Designing a minibinder against UniProt Q56419

The target was the protein with UniProt accession Q56419, possibly one domain of it: MEGRTLEEVQEEVFKRHGVLVPKKELEDLAKALEEAGLLLTEKVEARLKEEEEKLKRERPMRLAGLSYPEGEREARAFLEAFRASYPGEGEEARVLLMPHLEPSRVPEVYGAALAALEKTPPPERIYLVGVAHRPLKEKAAALPVPFQTPFGPALPDLPALQALDALLPFELFNTPLAFREEHSLELPLFFLKGRFPEARVLPLLVARRSPELGEALKVVLRDFPGLLVLAVDLSHVGPRFGDTPLTRTLAEEARRRDLGFLERLAEGEPEAALAFLGANPTRIDGVEVVASLLPLLRERKGKVLAHRLDLEAPTLSAVGAGTLVL

The starting binder had this sequence: SMEEKIRELAEKLAKLAQELAELAAQGEDPEELEKKMEEFIRVLLELYELTKEMNNPEAEYWLEMTVELVWEFLDAFREGNVEDAVELLMYIAEAARYLAEALS

The two are predicted to dock like this:
């Protein structure tokens, strides 16, 4: 099918990914659900309850052997290869914005993050803020347990997490299951734990903007200093994301929007960065994180170290990734 | 209004996802299950078309979450992972309820 138009590829991608579901696929789905029956729902509920209880003790690796090596020796070689993919020098970060996109897709962007960490004094703790890919019971959540890595467990900073919980108008420890498969924490954590093996972690997810989280974190960071990491991806464009097929013009526009957003953050103007996106509509999965953390980003100047718009040729889609130090 | 229409469709989508999970659990009415599934897909497509003009970042977030979860649901179904598919219907219902709340 090498001669298909972009429109034909878009239609096929939409059909495959469920936006335009053929009647036959609907019928097959209904039959499969019927065959699953009553036992299946009770079985799923029981499994979810069991997994939730396990997550109250630890969060196991889900992406070892898939996105990064499982063994410690191989994992260290992996880190070094990623650092080498970025030939530049880093800068000290008090705030680091880095991606959570598949690392092999944007190696120099992760390499830029490693370069920044080389210039950053080892923190006592890391505030790792990711994007929830499952519904949370509240606007944000944390999971106060060890996260397993090839470099050993990333231990939670329980005093800082408890202080944060006490300042919020909602329970912070609210949706353990949302962390089970959350790659926006696991992928950045691999790099962070590999570089800072002694740092404790505050693993945080944002689902919906929470000004309260940003205000509370500003207070907590004064008493519990550490590195703030925003683990966010940038533009999402193309049929995989319910958009038109990627063209050269759309790719250039997406890159311009990503860089314009990052540059405004780098000037210490996070409200201007968000307003820039409002005037230039885009799907950026990190917007809720930035909008929640405004008090921590205002007047903090820095530098964009790297950016890539990662092209997915089979889907005519792209995802932006960047590294920003503040 | 356009936002009221979107809110009503989101509430309907959440209800349909909940009902699909419950009907699958009961296993008693295959014709009702098929009817609900067809309606679920049609409501999602209508929501998808209407949301391009939505000026509400929280609602846009939850719609994008819902769409992503539907992609995962269909992948789980095509791979024969029916337990995962049922779990994803529960998440879809929750995401659609949050979408409706964002438009209230």
């Amino acid at each position: 099918m090498e001669g298909r138009t972009l429109e034909e590829v878009q239609e096929e991608v939409f059909k495959r990914h469920g936006v335009l579901v053929p009647k036959k696929e609907l019928e097959d789905l209904a039959k499969a659900l019927e065959e699953a029956g009553l036992l299946l729902t009770e079985k799923v509920e029981a499994r979810l309850k069991e997994e939730e209880e396990k997550l109250k003790r630890e969060r196991p690796m889900r992406l070892a052997g898939l996105s990064y090596p499982e063994g410690e020796r191989e994992a260290r070689a992996f880190l070094e290869a990623f650092r080498a993919s970025y030939p530049g020098e880093g800068e000290e970060a008090r705030v680091l914005l880095m991606p959570h996109l598949e690392p092999s897709r944007v190696p120099e962007v992760y390499g830029a993050a490693l370069a920044a960490l080389e210039k950053t004094p080892p923190p006592e703790r890391i505030y790792l803020v990711g994007v929830a890919h499952r519904p949370l019971k509240e606007k944000a959540a944390a999971l106060p347990v060890p996260f397993q890595t090839p470099f050993g467990p990333a231990l939670p900073d329980l005093p800082a997490l408890q202080a944060l919980d006490a300042l919020l108008p909602f329970e912070l420890f609210n949706t353990p299951l949302a962390f089970r498969e959350e790659h926006s924490l696991e992928l950045p954590l691999f790099f962070l734990k590999g570089r800072f093996p002694e740092a404790r972690v505050l693993p945080l997810l944002v689902a919906r903007r929470s000004p309260e989280l940003g205000e509370a974190l500003k207070v907590v960071l004064r008493d519990f200093p550490g590195l703030l990491v925003l683990a966010v991806d940038l533009s999402h464009v193309g049929p995989r994301f319910g958009d038109t097929p990627l063209t050269r013009t759309l790719a250039e526009e997406a890159r311009r929007r990503d860089l314009g957003f990052l540059e405004r953050l780098a000037e210490g103007e996070p409200e201007a960065a968000l307003a820039f996106l409002g005037a230039n509509p885009t799907r950026i999965d990190g917007v809720e994180v930035v909008a929640s953390l405004l008090p921590l980003l205002r007047e903090r100047k820095g530098k964009v170290l790297a950016h890539r718009l990662d092209l997915e040729a089979p889907t005519l889609s792209a995802v932006g990734a960047g590294t920003l130090v503040l | 209004s356009m936002e009221e229409k979107i809110r009503e469709l989101a509430e309907k989508l959440a209800k349909l996802a909940q009902e699909l999970a419950e009907l699958a659990a009961q296993g008693e009415d295959p014709e009702e299950l098929e009817k609900k599934m067809e309606e679920f897909i049609r409501v999602l497509l209508e929501l998808y078309e209407l949301t391009k003009e939505m000026n509400n970042p929280e609602a846009e977030y939850w719609l994008e979450m819902t769409v992503e979860l539907v992609w995962e649901f269909l992948d789980a179904f095509r791979e024969g992972n029916v337990e995962d598919a049922v779990e994803l219907l529960m998440y879809i219902a929750e995401a659609a309820r949050y979408l409706a709340e964002a438009l209230s």

All structures and mutation effects here were inferred from computational predictions, not measured.

Trial 1 made L44V in the binder's second helix, where L44 had no steady target contact. Predicted target engagement improved greatly over the starting design, and this variant became the incumbent. V44 made no steady contact either, but nearby binder residues did: I41 and R42 settled against target L6, and Y48 against target V13. The smaller side chain may have acted indirectly, by changing how the helix sat.

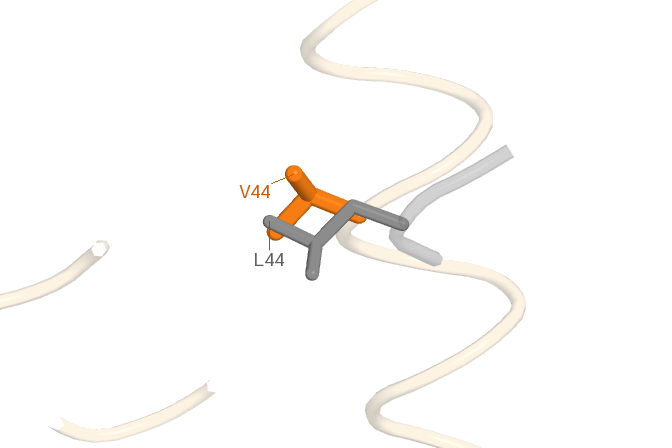
The site of L44V, with the old side chain gray and the new one orange; target residues, otherwise blue, are too distant to appear. In every panel, a dashed line is a polar contact in that particular model; the description keeps to bonds found in a majority of the models.

Trial 2 combined V67I in helix 3 with R97E and Y98M in helix 4. V67 had grazed target R240, R97 had no steady partner, and Y98 had brushed target P135, L136 and K137. The variant was predicted to bind neither more nor less strongly than the incumbent and was set aside. I67 still grazed R240, while E97 and M98 made no lasting contact, suggesting that little had been at stake.

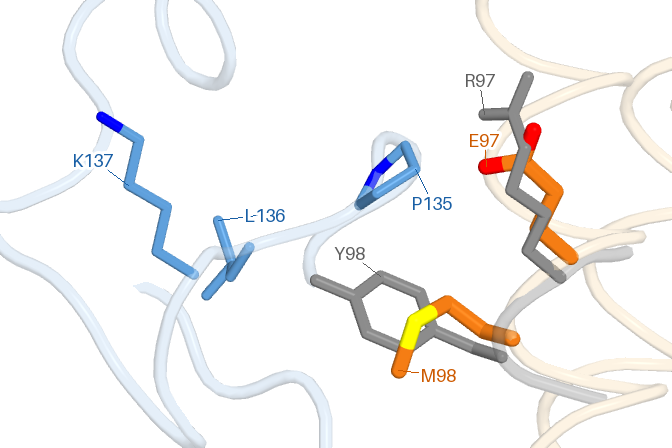
Y98M and R97E, shown with target P135, L136 and K137.

Trial 3 paired L33I in helix 2 with L88A in helix 4. Binder L33 had rested against target A30, L33 and E34, while L88 had just reached target R134. The variant tied on predicted affinity, so the incumbent stayed. I33 kept target A30 and E34, and A88 had no steady partner. Isoleucine probably served much as leucine had.

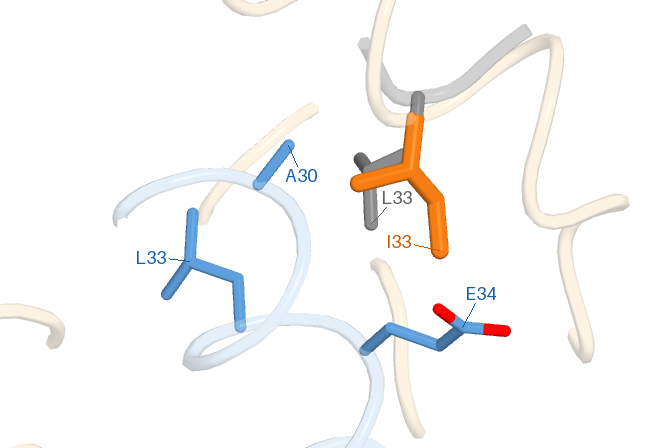
Binder mutation L33I beside target A30, L33 and E34.

Trial 4 introduced A25G in a loop, E34K in helix 2 and L74M in helix 3. A25 had contacted target L38, E34 had met target A30, and L74 had skimmed target V21. The binding outlook was likely negative, and the mutations were dropped. G25 hydrogen-bonded through its backbone to target L39 and T41, K34 stayed on A30, and M74 reached target L29. Binder E38 lost its contact with target L6 and its salt bridge to target K23, which may have mattered, but no single mutation could be blamed.

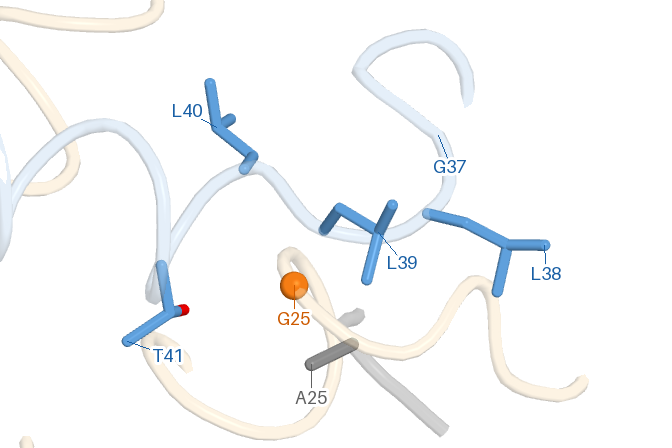
A25G alongside target G37 through T41.

Trial 5 joined the loop mutation K52R to E60D and E64Q in helix 3. K52 had touched target D243, E60 had no steady partner, and E64 had formed a salt bridge with target R283. Computed binding was weaker, and the incumbent remained. R52 gained a salt bridge to D243, D60 stayed unengaged, and Q64 held R283 by a hydrogen bond instead. Binder E38 and I41 lost contact with target L6 and L26, respectively, so poorer packing elsewhere may have outweighed the new charge pair.

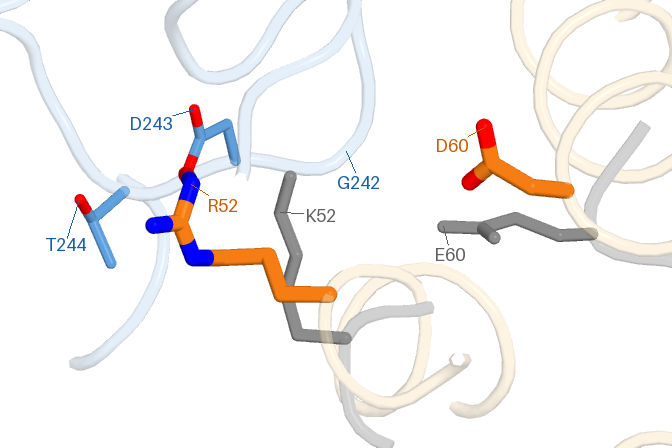
K52R and E60D, shown with target G242, D243 and T244.

Trial 6 combined A25G and E64Q with M37L in helix 2. A25 had lain against target L38 and M37 against target L29, while E64 had paired with target R283. Grafting these mutations onto the incumbent improved its modelled grip, and all three were carried forward. L37 spanned target L29, A30 and L33, G25 made only glancing contacts, and Q64 had no steady partner. Binder W71 also gained target P239. Branched leucine plausibly fitted the hydrophobic face of the target helix better than methionine, although M37L was never tested alone.

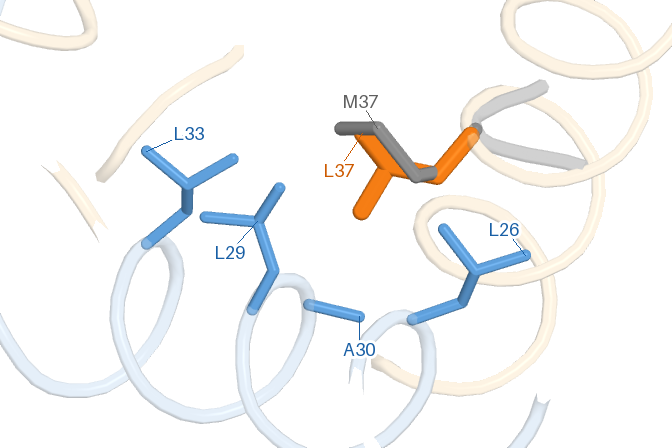
M37L among target L26, L29, A30 and L33.

Trial 7 made S104D at the binder's C-terminus, where serine had no stable target contact. Predicted engagement was comparable to the incumbent's, and the mutation was not kept. Aspartate found no partner either, probably because it lay outside the interface.

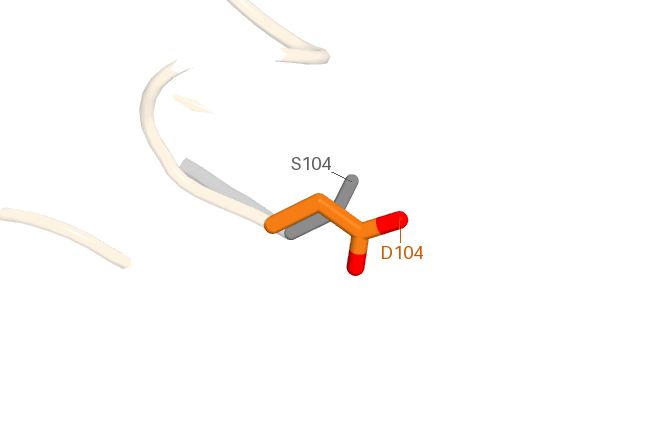
The site of S104D, with no target residue near enough to be drawn.

Trial 8 made K52R and M54K in the loop after helix 2. K52 had formed a salt bridge with target D243, while M54 had no regular contact. This variant was the weaker binder in the prediction and was discarded. Neither new residue held the target, binder I41 lost target V21 and L26, and binder E46 lost its salt bridge to target R4. The altered loop may have disturbed the seating of helix 2.

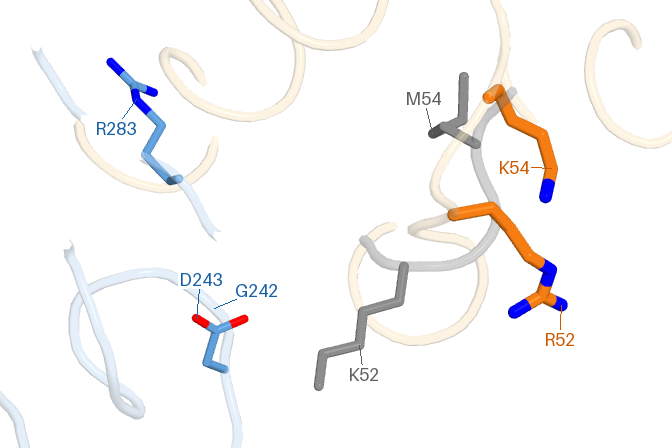
K52R and M54K, shown with target G242, D243 and R283.

Trial 9 tested E28V in the loop before helix 2, where glutamate had brushed target E34. The variant matched the incumbent on computed affinity and was left behind. Valine touched the same residue just as lightly, so any repulsion between the two glutamates had probably been small.

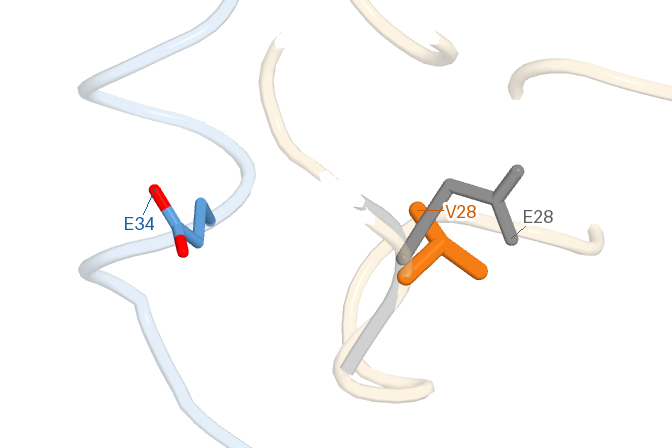
E28V near target E34.

Trial 10 tested E34K alone. Binder E34 had formed a salt bridge with target K23 but also sat near the like charge of target E27. The outlook for binding was likely neutral, and the incumbent stood. K34 formed a salt bridge with E27, apparently trading one charge pair for another of similar worth.

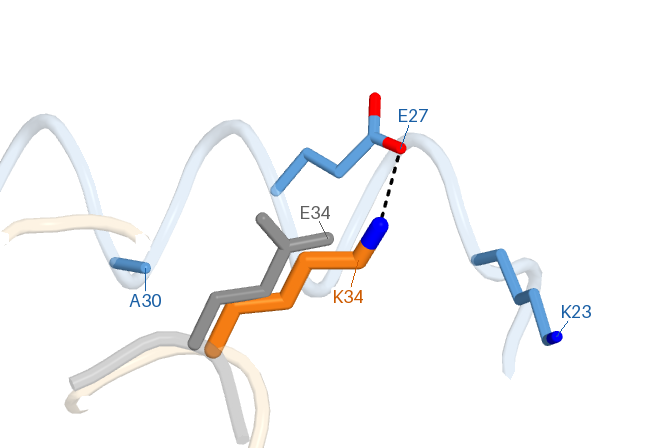
E34K with target K23, E27 and A30.

Trial 11 combined E34K, V67I and Y98R. Binder E34 had contacted target K23 and E27, V67 had skimmed target R240 through G242, and Y98 had leaned on target P135. Predicted binding was stronger, and this variant became the incumbent. K34 again paired with E27, I67 remained marginal, and R98 hydrogen-bonded to the backbone of target L136 despite the nearby positive charge of target R208. Since E34K alone had tied, the gain probably needed at least one of the other mutations. Arginine's reach to the backbone was a plausible contributor, but it was not isolated.

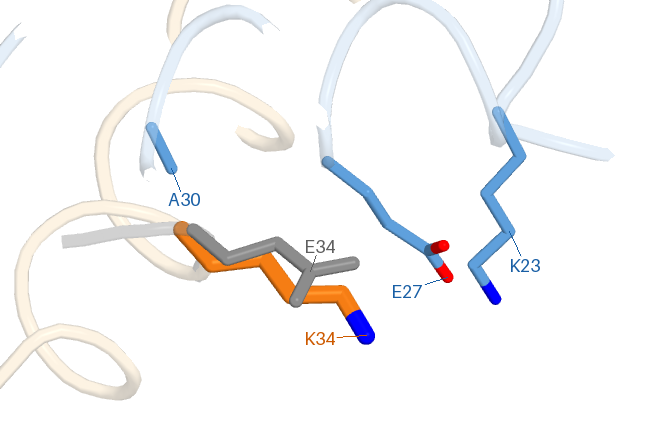
The E34K site in the combined variant, with target K23, E27 and A30.

Trial 12 paired A21N in helix 1 with the loop mutation T51L. The backbone of A21 had hydrogen-bonded to target T41, and T51 had bonded to the backbone of target G242. Adding the pair slightly loosened the incumbent's predicted grip, so neither was kept. N21 only grazed T41, and L51 lay against target F241. Leucine lacks threonine's hydroxyl, and its new packing may not have repaid the lost hydrogen bonds.

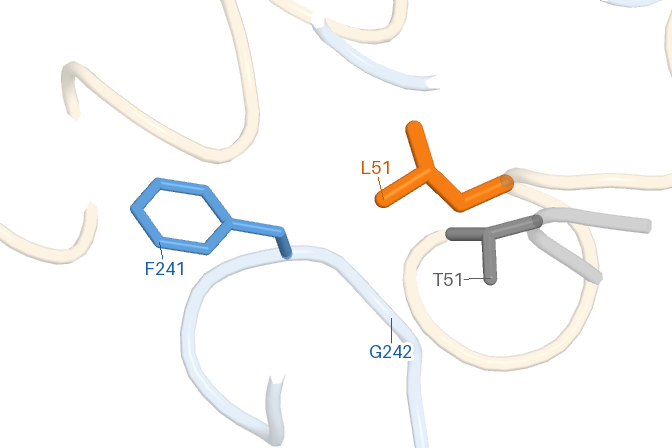
T51L beside target F241 and G242.

Trial 13 tested L33I alone. In this incumbent, binder L33 had only light contact with target A30 and E34. Modelled engagement was comparable, and the incumbent was retained. I33 sat more closely against target A30, L33 and E34, but binder V82 lost target L33 and binder D84 lost its salt bridge to target R47, so gains and losses may have cancelled.

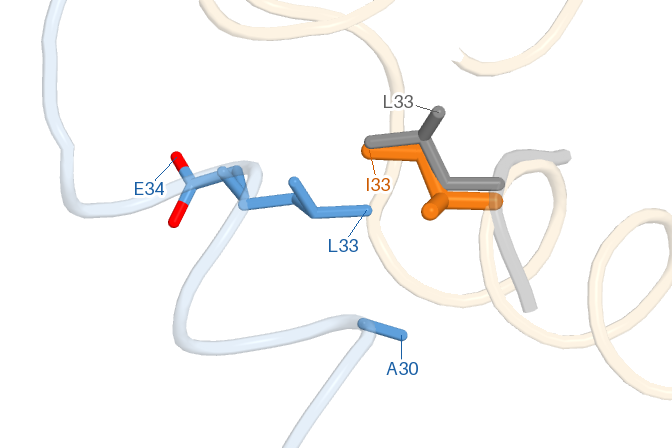
The single mutation L33I with target A30, L33 and E34.

Trial 14 combined L33I with K52R. Binder L33 had brushed target A30 and E34, and K52 had no steady partner in this incumbent. The variant was expected to bind neither more nor less tightly and was not adopted. I33 repeated its contacts from trial 13. R52 met target G242 and R283, with a backbone hydrogen bond to the latter, but repulsion between the arginines may have offset this.

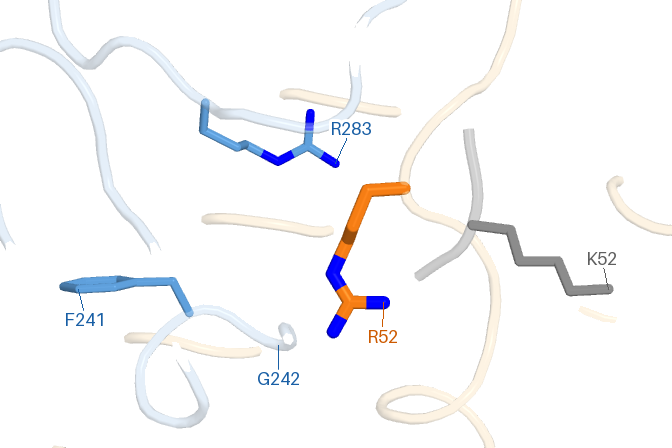
K52R with target F241, G242 and R283.

The best design came from trial 11. It carried A25G, E34K, M37L, L44V, E64Q, V67I and Y98R, and was predicted to bind far better than the start, with a confidently modelled interface.

Its sequence was: SMEEKIRELAEKLAKLAQELAELAGQGEDPEELKKKLEEFIRVVLELYELTKEMNNPEAEYWLQMTIELVWEFLDAFREGNVEDAVELLMYIAEAARRLAEALS

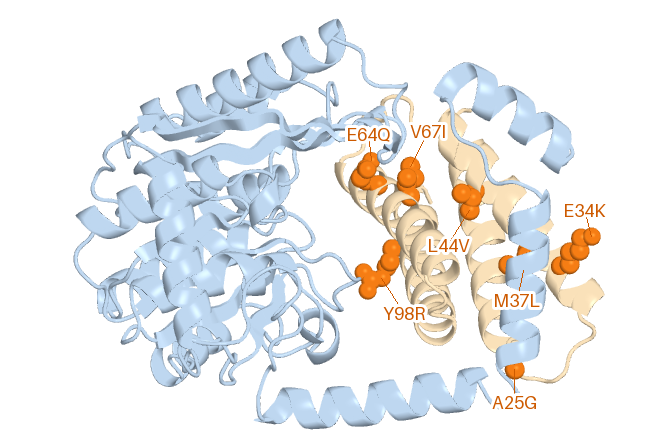
The final complex, with the target pale blue, the binder pale orange and side chains that differ from the start as orange spheres.

Overall, the predictions favored a binder that laid hydrophobic side chains from helix 2 along the target's N-terminal region: L37 on target L29 and A30, I41 on target L6, V21 and L26, and L45 and Y48 around target V13. Valine at binder position 44 gave the only gain traceable to one mutation, apparently indirectly. Binder W62, M65 and Y91 covered the target loop around P135, while F73 and F77 covered target L29, although these positions were never varied.

Around this packing, the favored design matched charges: binder K34 with target E27, E46 and E49 with target R4, E72 with target R134, and E83, D84 and E87 with target R47. It also offered hydrogen bonds to the target backbone from G25, T51 and R98.

The predictions argued against mutation sets that cost helix 2 its packing and, more mildly, against giving up the hydrogen bonds at binder positions 21 and 51 together. No variant containing K52R improved predicted binding, and neither did single charge changes at the peripheral binder positions 28 and 104.